# A minibinder on the sheet face of ribosome hibernation promoting factor

The binder covers one face of a β-sheet, along with neighbouring loops, on ribosome hibernation promoting factor from a candidate division Zixibacteria bacterium. This surface has a hydrophobic centre and a rim of charged and polar side chains. All structures and changes in binding described here are computed, and none is measured.

Target sequence: MKVNITARHFDLTDELRARVEDEVEKLKRYFDHIISANAVLAVEGYRHMAEISVKVSRSTLTGTGESDQMQVSIEQAMDKLTGQLKKYKGKLKDRQQKQVSREKTTIPDLTKDDDITLDY

Starting binder, 88 residues: GPLVSMKVLDKYRDELISILEEDLSPEEKARRVAEKIYEKLRAKGYRVSKEKLKIAEDDLRETLEAGNASDAFAVWYFMRKLRRLLNQ

This is the structural model for those sequences.
Amino acid sequence: MKVNITARHFDLTDELRARVEDEVEKLKRYFDHIISANAVLAVEGYRHMAEISVKVSRSTLTGTGESDQMQVSIEQAMDKLTGQLKKYKGKLKDRQQKQVSREKTTIPDLTKDDDITLDY
Amino acid sequence: GPLVSMKVLDKYRDELISILEEDLSPEEKARRVAEKIYEKLRAKGYRVSKEKLKIAEDDLRETLEAGNASDAFAVWYFMRKLRRLLNQ
């Protein structure tokens, strides 16, 4: 599985790259046909932001995270992405049984973590 | 002047994302995003430094030129940078 990682406003270490690759590889436990993965890691002030997405068939599923530590932000993104993969897999099983066609269109893109009252 | 919050900026998130979905260059997309948010914040009574706005605009252009971020992430990152700059 090919994993593209972009870092903005900090130096991407070999350790952090390997961590992202390992986390993405674990997703194969939930879905066998992941075509590719993409990660954007960015720093703004003291905030570390992560977006991790995977391409599955004709869909792209995305998780995001934000915190004071990049490792935590990656974990948050991966937790959300794992939830989306489980939902996607469930929808595929329902579609095969019911012939219901629906792309992912809901919860993860509209579900935000709590607004951060202190932004720096 | 009053501080700009992420809650205020988030009201315009979808509008800013829509600009990034257009068939425009990264430079034109960043310029239009900056123009749009300038107009919205001024209409709400915020004082908006054009110098600080230009810094955020240029960073958004660079994010778009790199090409790896989703439009939603690019707008989110832009809004965080803009908020921090304007509240300095």
């Amino acid at each position: 599985m090919k994993v593209n990682i972009t870092a903005r406003h900090f130096d991407l270490t070999d350790e952090l790259r390997a961590r992202v690759e390992d986390e993405v590889e674990k997703l194969k436990r939930y879905f066998d046909h992941i075509i590719s993965a993409n990660a954007v890691l960015a720093v703004e002030g003291y905030r570390h932001m992560a977006e991790i997405s995977v391409k599955v068939s004709r869909s792209t599923l995305t998780g995001t995270g934000e915190s004071d530590q990049m490792q935590v932000s990656i974990e948050q993104a991966m937790d959300k992405l794992t939830g989306q993969l489980k939902k996607y897999k469930g929808k595929l099983k329902d579609r095969q049984q019911k012939q219901v066609s629906r792309e992912k269109t809901t919860i993860p893109d509209l579900t935000k973590d709590d607004d951060i009252t202190l932004d720096y | 002047g009053p501080l700009v919050s992420m809650k205020v900026l988030d009201k315009y998130r979808d509008e800013l994302i829509s600009i990034l979905e257009e068939d425009l260059s990264p430079e034109e997309k960043a310029r239009r995003v900056a123009e749009k948010i300038y107009e919205k914040l001024r209409a709400k009574g915020y004082r908006v430094s054009k110098e600080k706005l230009k810094i955020a605009e240029d960073d958004l252009r660079e994010t778009l030129e790199a090409g790896n971020a989703s439009d939603a992430f690019a707008v989110w990152y832009f809004m965080r940078k803009l908020r921090r700059l304007l509240n300095q």

Binder helix 3 runs past target R8 and H9, and the following loop crosses target T6, N38 and V40. Helix 4 lies over target V40, A42 and M49 and reaches the rim at E44, R47 and E66. Every substitution is in the binder, and each mutant is compared with the template, the best design so far.

## The loop and the end of helix 3

After A69->E/S70->M, the binder likely binds far more loosely. In the template's loop, A69 rests on target V40, while S70 hydrogen-bonds to target E51 through both backbone and side chain. The mutant cannot be placed reliably. A carboxylate beside valine and the loss of the serine hydroxyl are both plausible costs, but their effects cannot be separated.

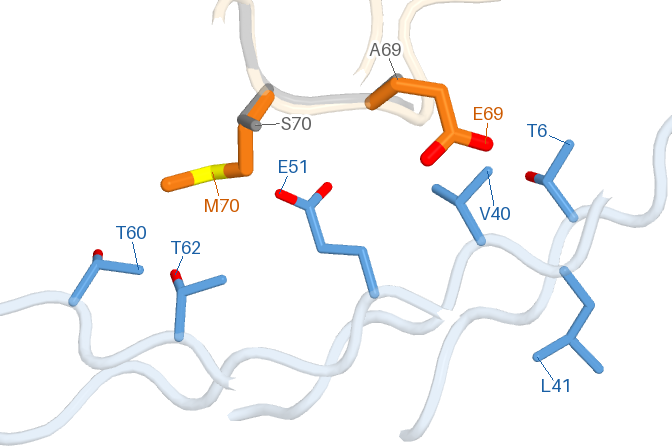
A69->E/S70->M laid onto the template's pose, with old side chains gray, new ones orange, and target residues, including V40 and E51, blue. In every panel, a dashed line is a polar contact in that particular model; some don't hold up in repeat predictions, and the text doesn't count them.

Engineered into the template, T63->S is predicted to loosen binding sharply. T63, on helix 3, hydrogen-bonds to target R8, and no dependable pose emerges with serine. Since serine keeps a hydroxyl, the threonine methyl may help orient that group or support local packing.

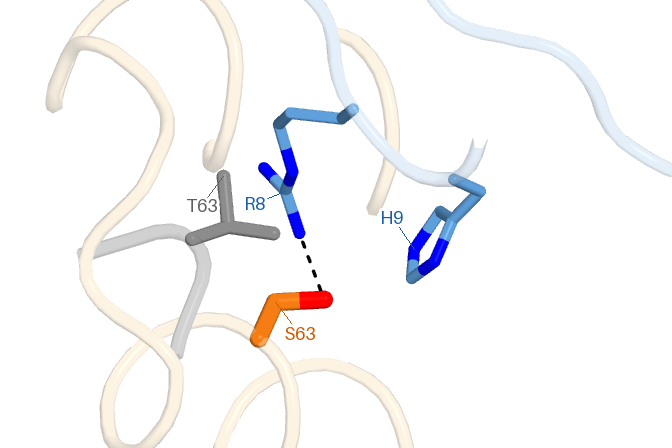
T63->S beside target R8 and H9.

## Helix 4 between target R47 and E66

Under R80->Q, the interface is expected to become neither stronger nor weaker. Binder R80 lies against target M49 and forms a salt bridge with E66, but sits near the like charge of target R47. Glutamine gives up the bridge and hydrogen-bonds to R47 as the pose shifts. Gain and loss seem to cancel, and the template stays.

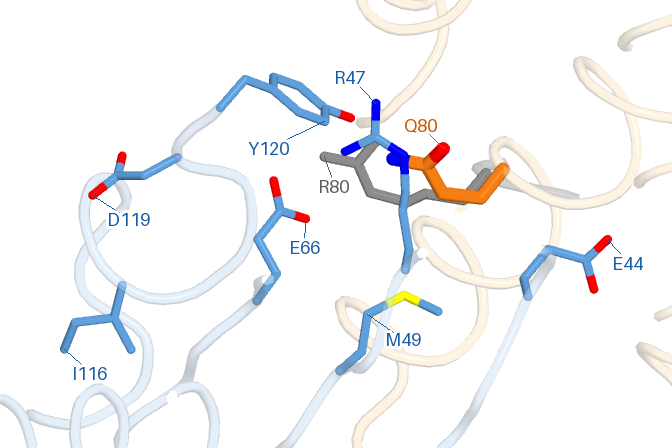
R80->Q among target R47, M49 and E66.

The predicted effect of R80->E on binding is positive. Glutamate keeps the contact with target M49 and turns repulsion from target R47 into a salt bridge. This apparently outweighs two new like-charge pairings, binder E80 near target E66 and binder R83 near target R47. E80 enters the template.

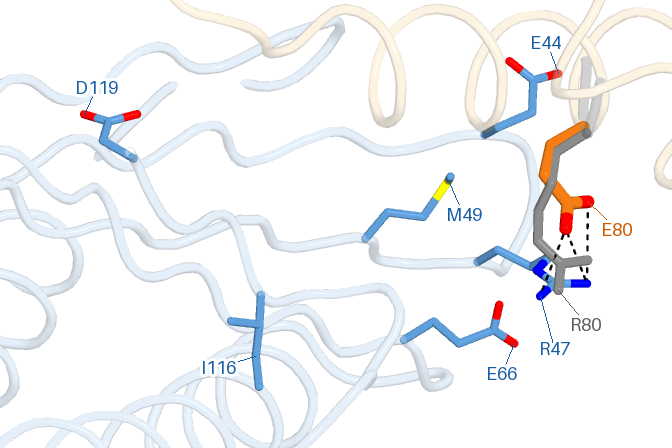
R80->E among target R47, M49 and E66.

## The sheet centre and target R8

For T63->A/F73->K, the computed verdict is a severely impaired binder. Alanine cannot make the side-chain hydrogen bond to target R8. On helix 4, lysine replaces a ring nestled against target V40, A42, M49, A50 and E51, and would bring charge onto largely nonpolar surface. The mutant's pose is uncertain, and either substitution could be responsible.

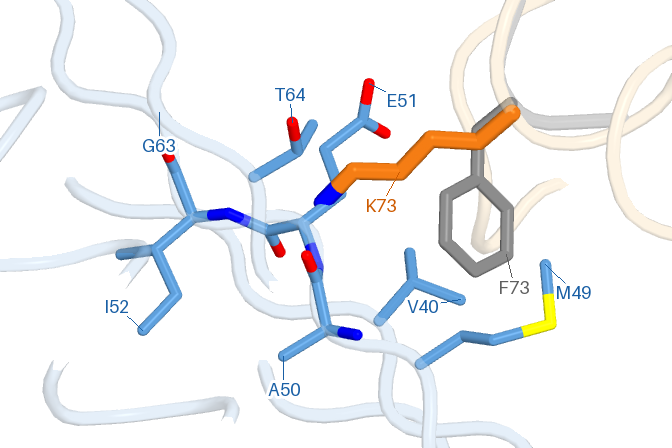
F73->K laid onto the template's pose, near target V40, M49 and E51.

After F73->I, the binder likely binds much more loosely. The ring's contacts across the sheet centre give way to no well-defined arrangement. Hydrophobicity alone therefore seems insufficient: the shorter, β-branched isoleucine probably cannot cover the surface that a flat ring does.

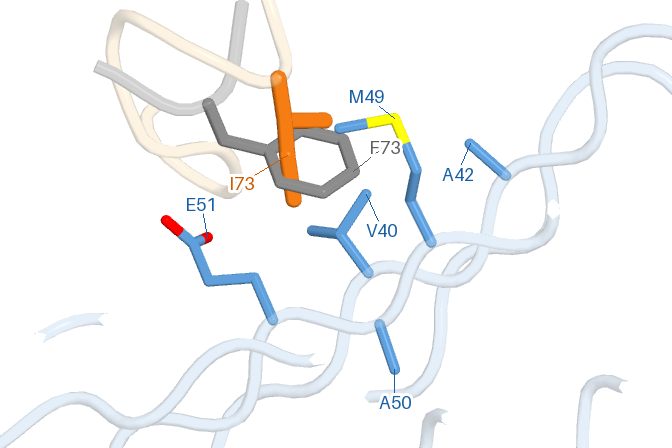
F73->I over target V40, A42 and M49.

Introduced into the template, T63->Y greatly loosens modelled binding. Threonine's hydrogen bond to target R8 has no counterpart to inspect, because the mutant lacks a trustworthy pose. Tyrosine carries its hydroxyl much farther from the backbone, so together with serine it suggests a site that is particular about shape.

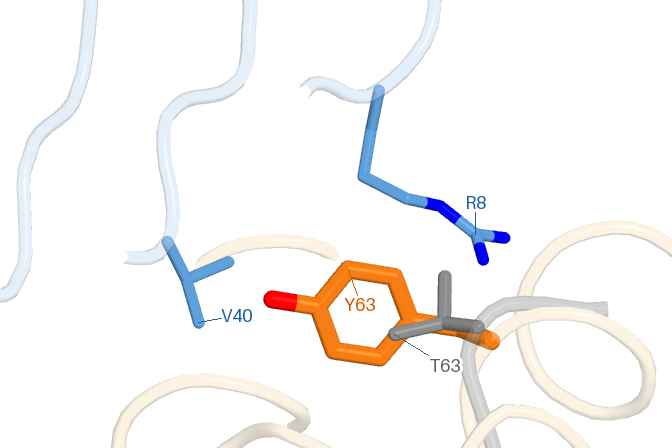
T63->Y near target R8 and V40.

## The rim at target E44, R8 and E66

Under K81->Y/R84->Q, the interface is expected to become much weaker. Both original helix 4 residues form salt bridges with target E44. Y81 instead leans on target H9 and E44, while Q84 only grazes E44 and G45. The pose shifts, separating binder A69 from target V40 and binder F73 from target A42. Lost charge pairing is a likely cause, though the share of each substitution is unknown.

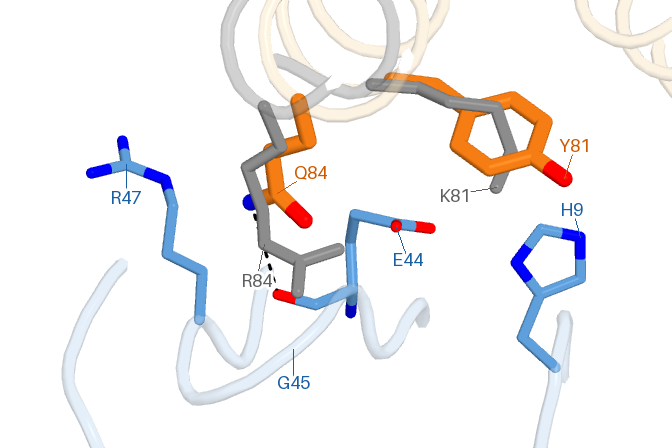
K81->Y/R84->Q around target H9, E44 and G45.

The computed effect of E62->N is strongly negative. In this template E62, on helix 3, makes only glancing contact with target R8, as does asparagine, although binder Y77 loses its contact with R8. These contacts hardly explain so large a drop. The negative charge may attract the arginine even without a close bridge.

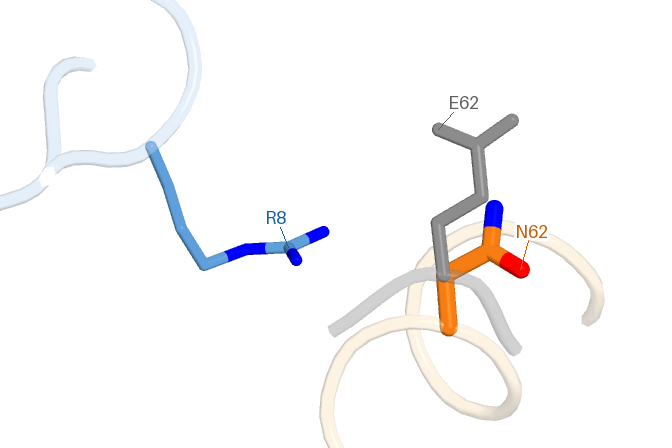
E62->N beside target R8.

For W76->F, the predicted verdict is an impaired binder. W76, on helix 4, covers target M49, T64 and E66. Phenylalanine keeps M49 and E66 but misses T64, and binder E80 slips off target M49. A smaller ring with no polar group may suit this partly polar edge less well.

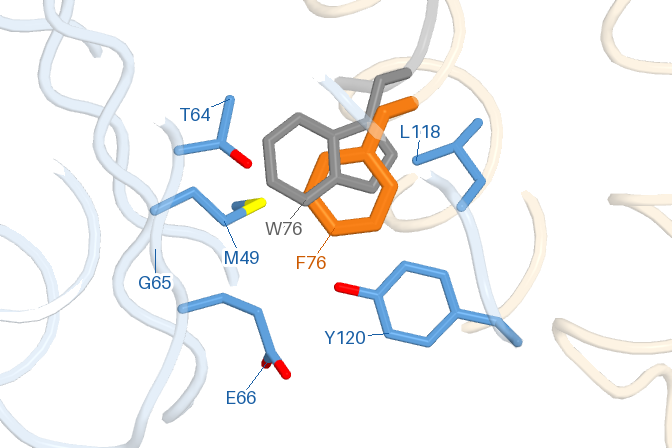
W76->F against target M49, T64 and E66.

After K81->L, the binder likely holds the target far more loosely. Leucine still touches target E44 but cannot form lysine's salt bridge. Binder Y77 also trades contact with target R8 for a hydrogen bond to H9, and binder R84 leaves target G45. Positive charge at position 81 appears to matter even with R84 present.

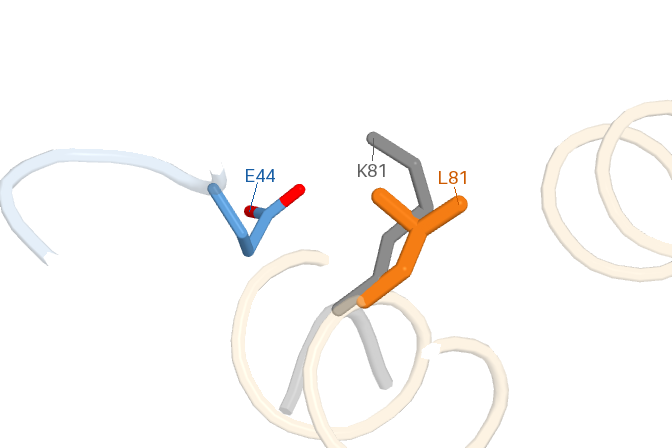
K81->L beside target E44.

## The hydrophobic patch and its borders

Built into the template, E62->D/F73->K is predicted to loosen binding drastically. Aspartate shortens the acid near target R8, and lysine removes the ring from target V40 and M49. No reliable complex results. Burying a charge is the more obvious suspect, but this pair does not isolate it.

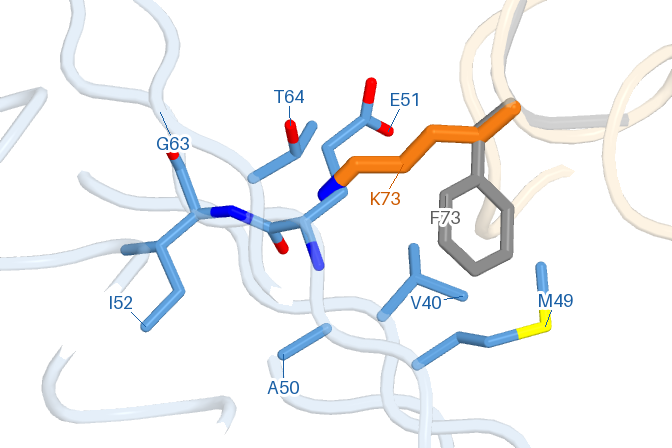
F73->K overlaid on the template's pose, with target V40, M49 and E51.

Under Y77->M, the interface is expected to become stronger. Y77, on helix 4, touches target R8, H9, A42, V43 and M49 and hydrogen-bonds to the V43 backbone. Methionine keeps only R8 and A42, and binder F73 loses target A42, so the contacts do not explain the gain. A flexible nonpolar chain may settle on the sheet with less strain. M77 joins E80 in the template.

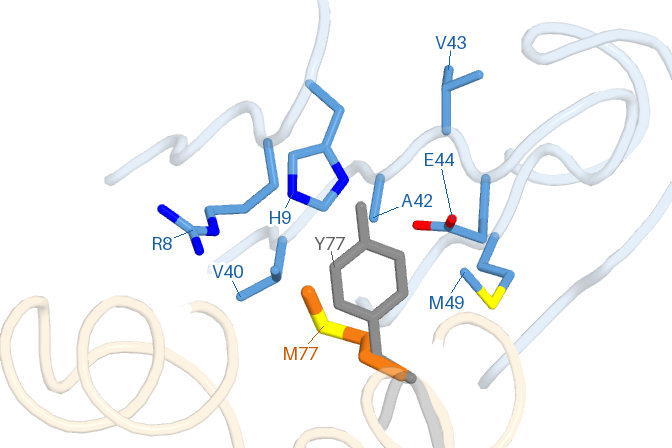
Y77->M among target R8, A42, V43 and M49.

The modelled effect of F73->N is strongly negative. The ring still spans target V40, M49, A50 and E51 in the new template, whereas the asparagine mutant finds no convincing placement. A small polar amide is presumably poor cover for this patch.

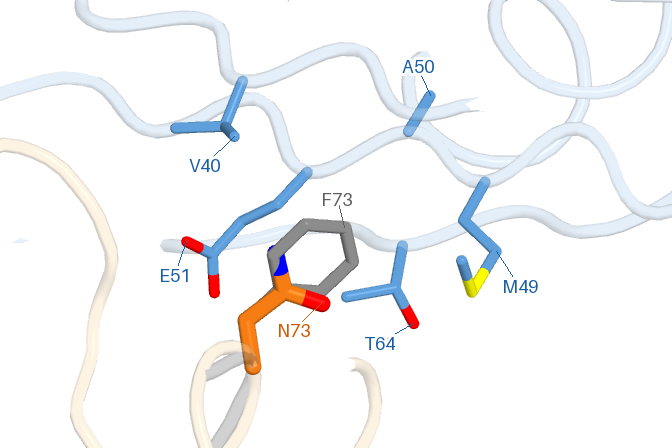
F73->N laid onto the template's pose, over target V40, M49 and E51.

For T63->R/W76->I, the computed verdict is a badly impaired binder. Arginine would put positive charge where threonine hydrogen-bonds to target R8, and isoleucine removes the ring lying on target M49 and E66. Either could do harm, and the pose is too uncertain to tell which.

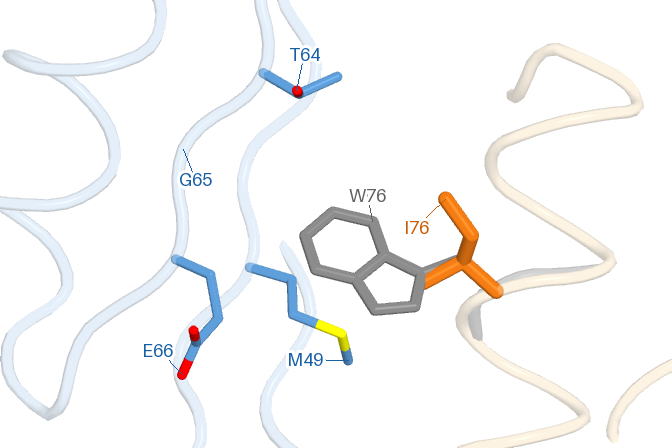
W76->I laid onto the template's pose, near target M49, T64 and E66.

After E62->D, the binder likely binds as before. In the current template E62 forms a salt bridge with target R8, which the shorter aspartate scarcely reaches. Set against the asparagine mutant, this suggests that charge matters more than close contact. The template keeps E62.

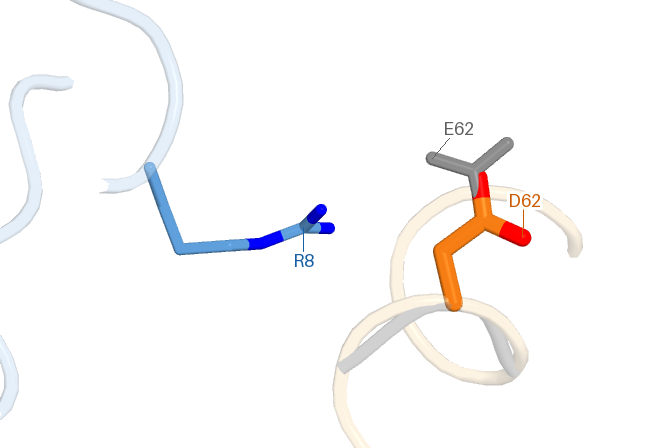
E62->D beside target R8.

Engineered into the template, W76->Y/E80->Q is predicted to tighten binding. Y76 keeps tryptophan's contacts with target M49 and E66, adds a hydrogen bond to E66 and reaches target Y120. Binder E80 by now touches target R47 and M49 without a salt bridge, and Q80 keeps both contacts while hydrogen-bonding to R47. Binder M77 also moves from target R8 onto V40 and M49. Better polar pairing and central packing may both contribute, and neither substitution can take sole credit. Both are carried forward.

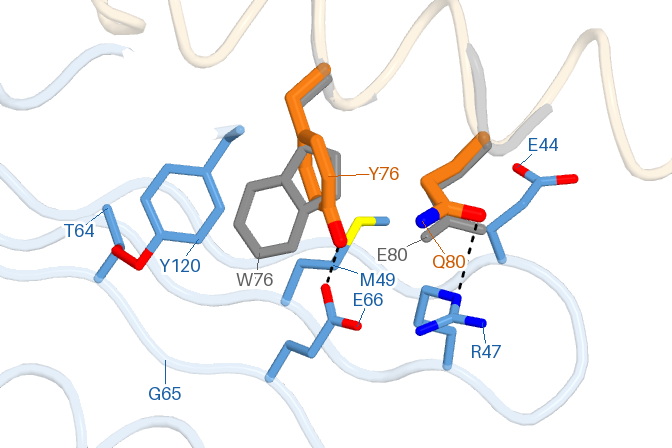
W76->Y/E80->Q among target R47, M49, E66 and Y120.

Under T63->Y/F73->N, the interface is expected to become far weaker. The pair removes the threonine bonded to target R8 and the ring over target V40 and M49, leaving the pose unresolved. Each substitution is also damaging alone in an earlier template, and nothing suggests that they compensate for each other.

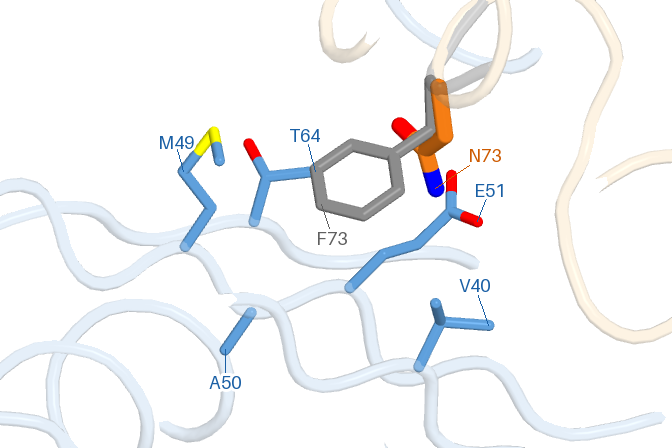
F73->N overlaid on the template's pose, with target V40, M49 and E51.

## The whole interface

The best design carries W76->Y/Y77->M/R80->Q relative to the start. It is predicted to bind far better than the starting binder, and its interface is modelled with confidence.

Final binder: GPLVSMKVLDKYRDELISILEEDLSPEEKARRVAEKIYEKLRAKGYRVSKEKLKIAEDDLRETLEAGNASDAFAVYMFMQKLRRLLNQ

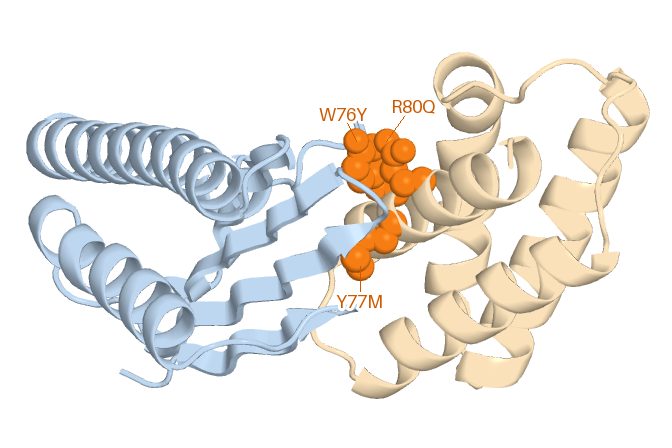
The final complex, with the target pale blue, the binder pale orange and the side chains that differ from the start as orange spheres.

At the sheet centre, the predictions favor phenylalanine at binder position 73 and flexible, nonpolar methionine at 77, together covering target V40, A42 and M49. Beside them, they favor tyrosine at 76 combined with glutamine at 80, hydrogen-bonding to target E66 and R47. With tryptophan at 76, glutamate at 80 is also preferred to arginine.

Around the rim, they favor threonine at 63 and an acid at 62 facing target R8, and positive charge facing target E44, with firmer evidence for binder K81 than for R84. The loop is best left with A69 and S70, although these are tested only together. Binder D59 and N68 add polar contacts but remain untested.

The predictions disfavor a smaller aliphatic or polar residue at 73, a resized side chain at 63, phenylalanine at 76, and neutral replacements at 62 or 81.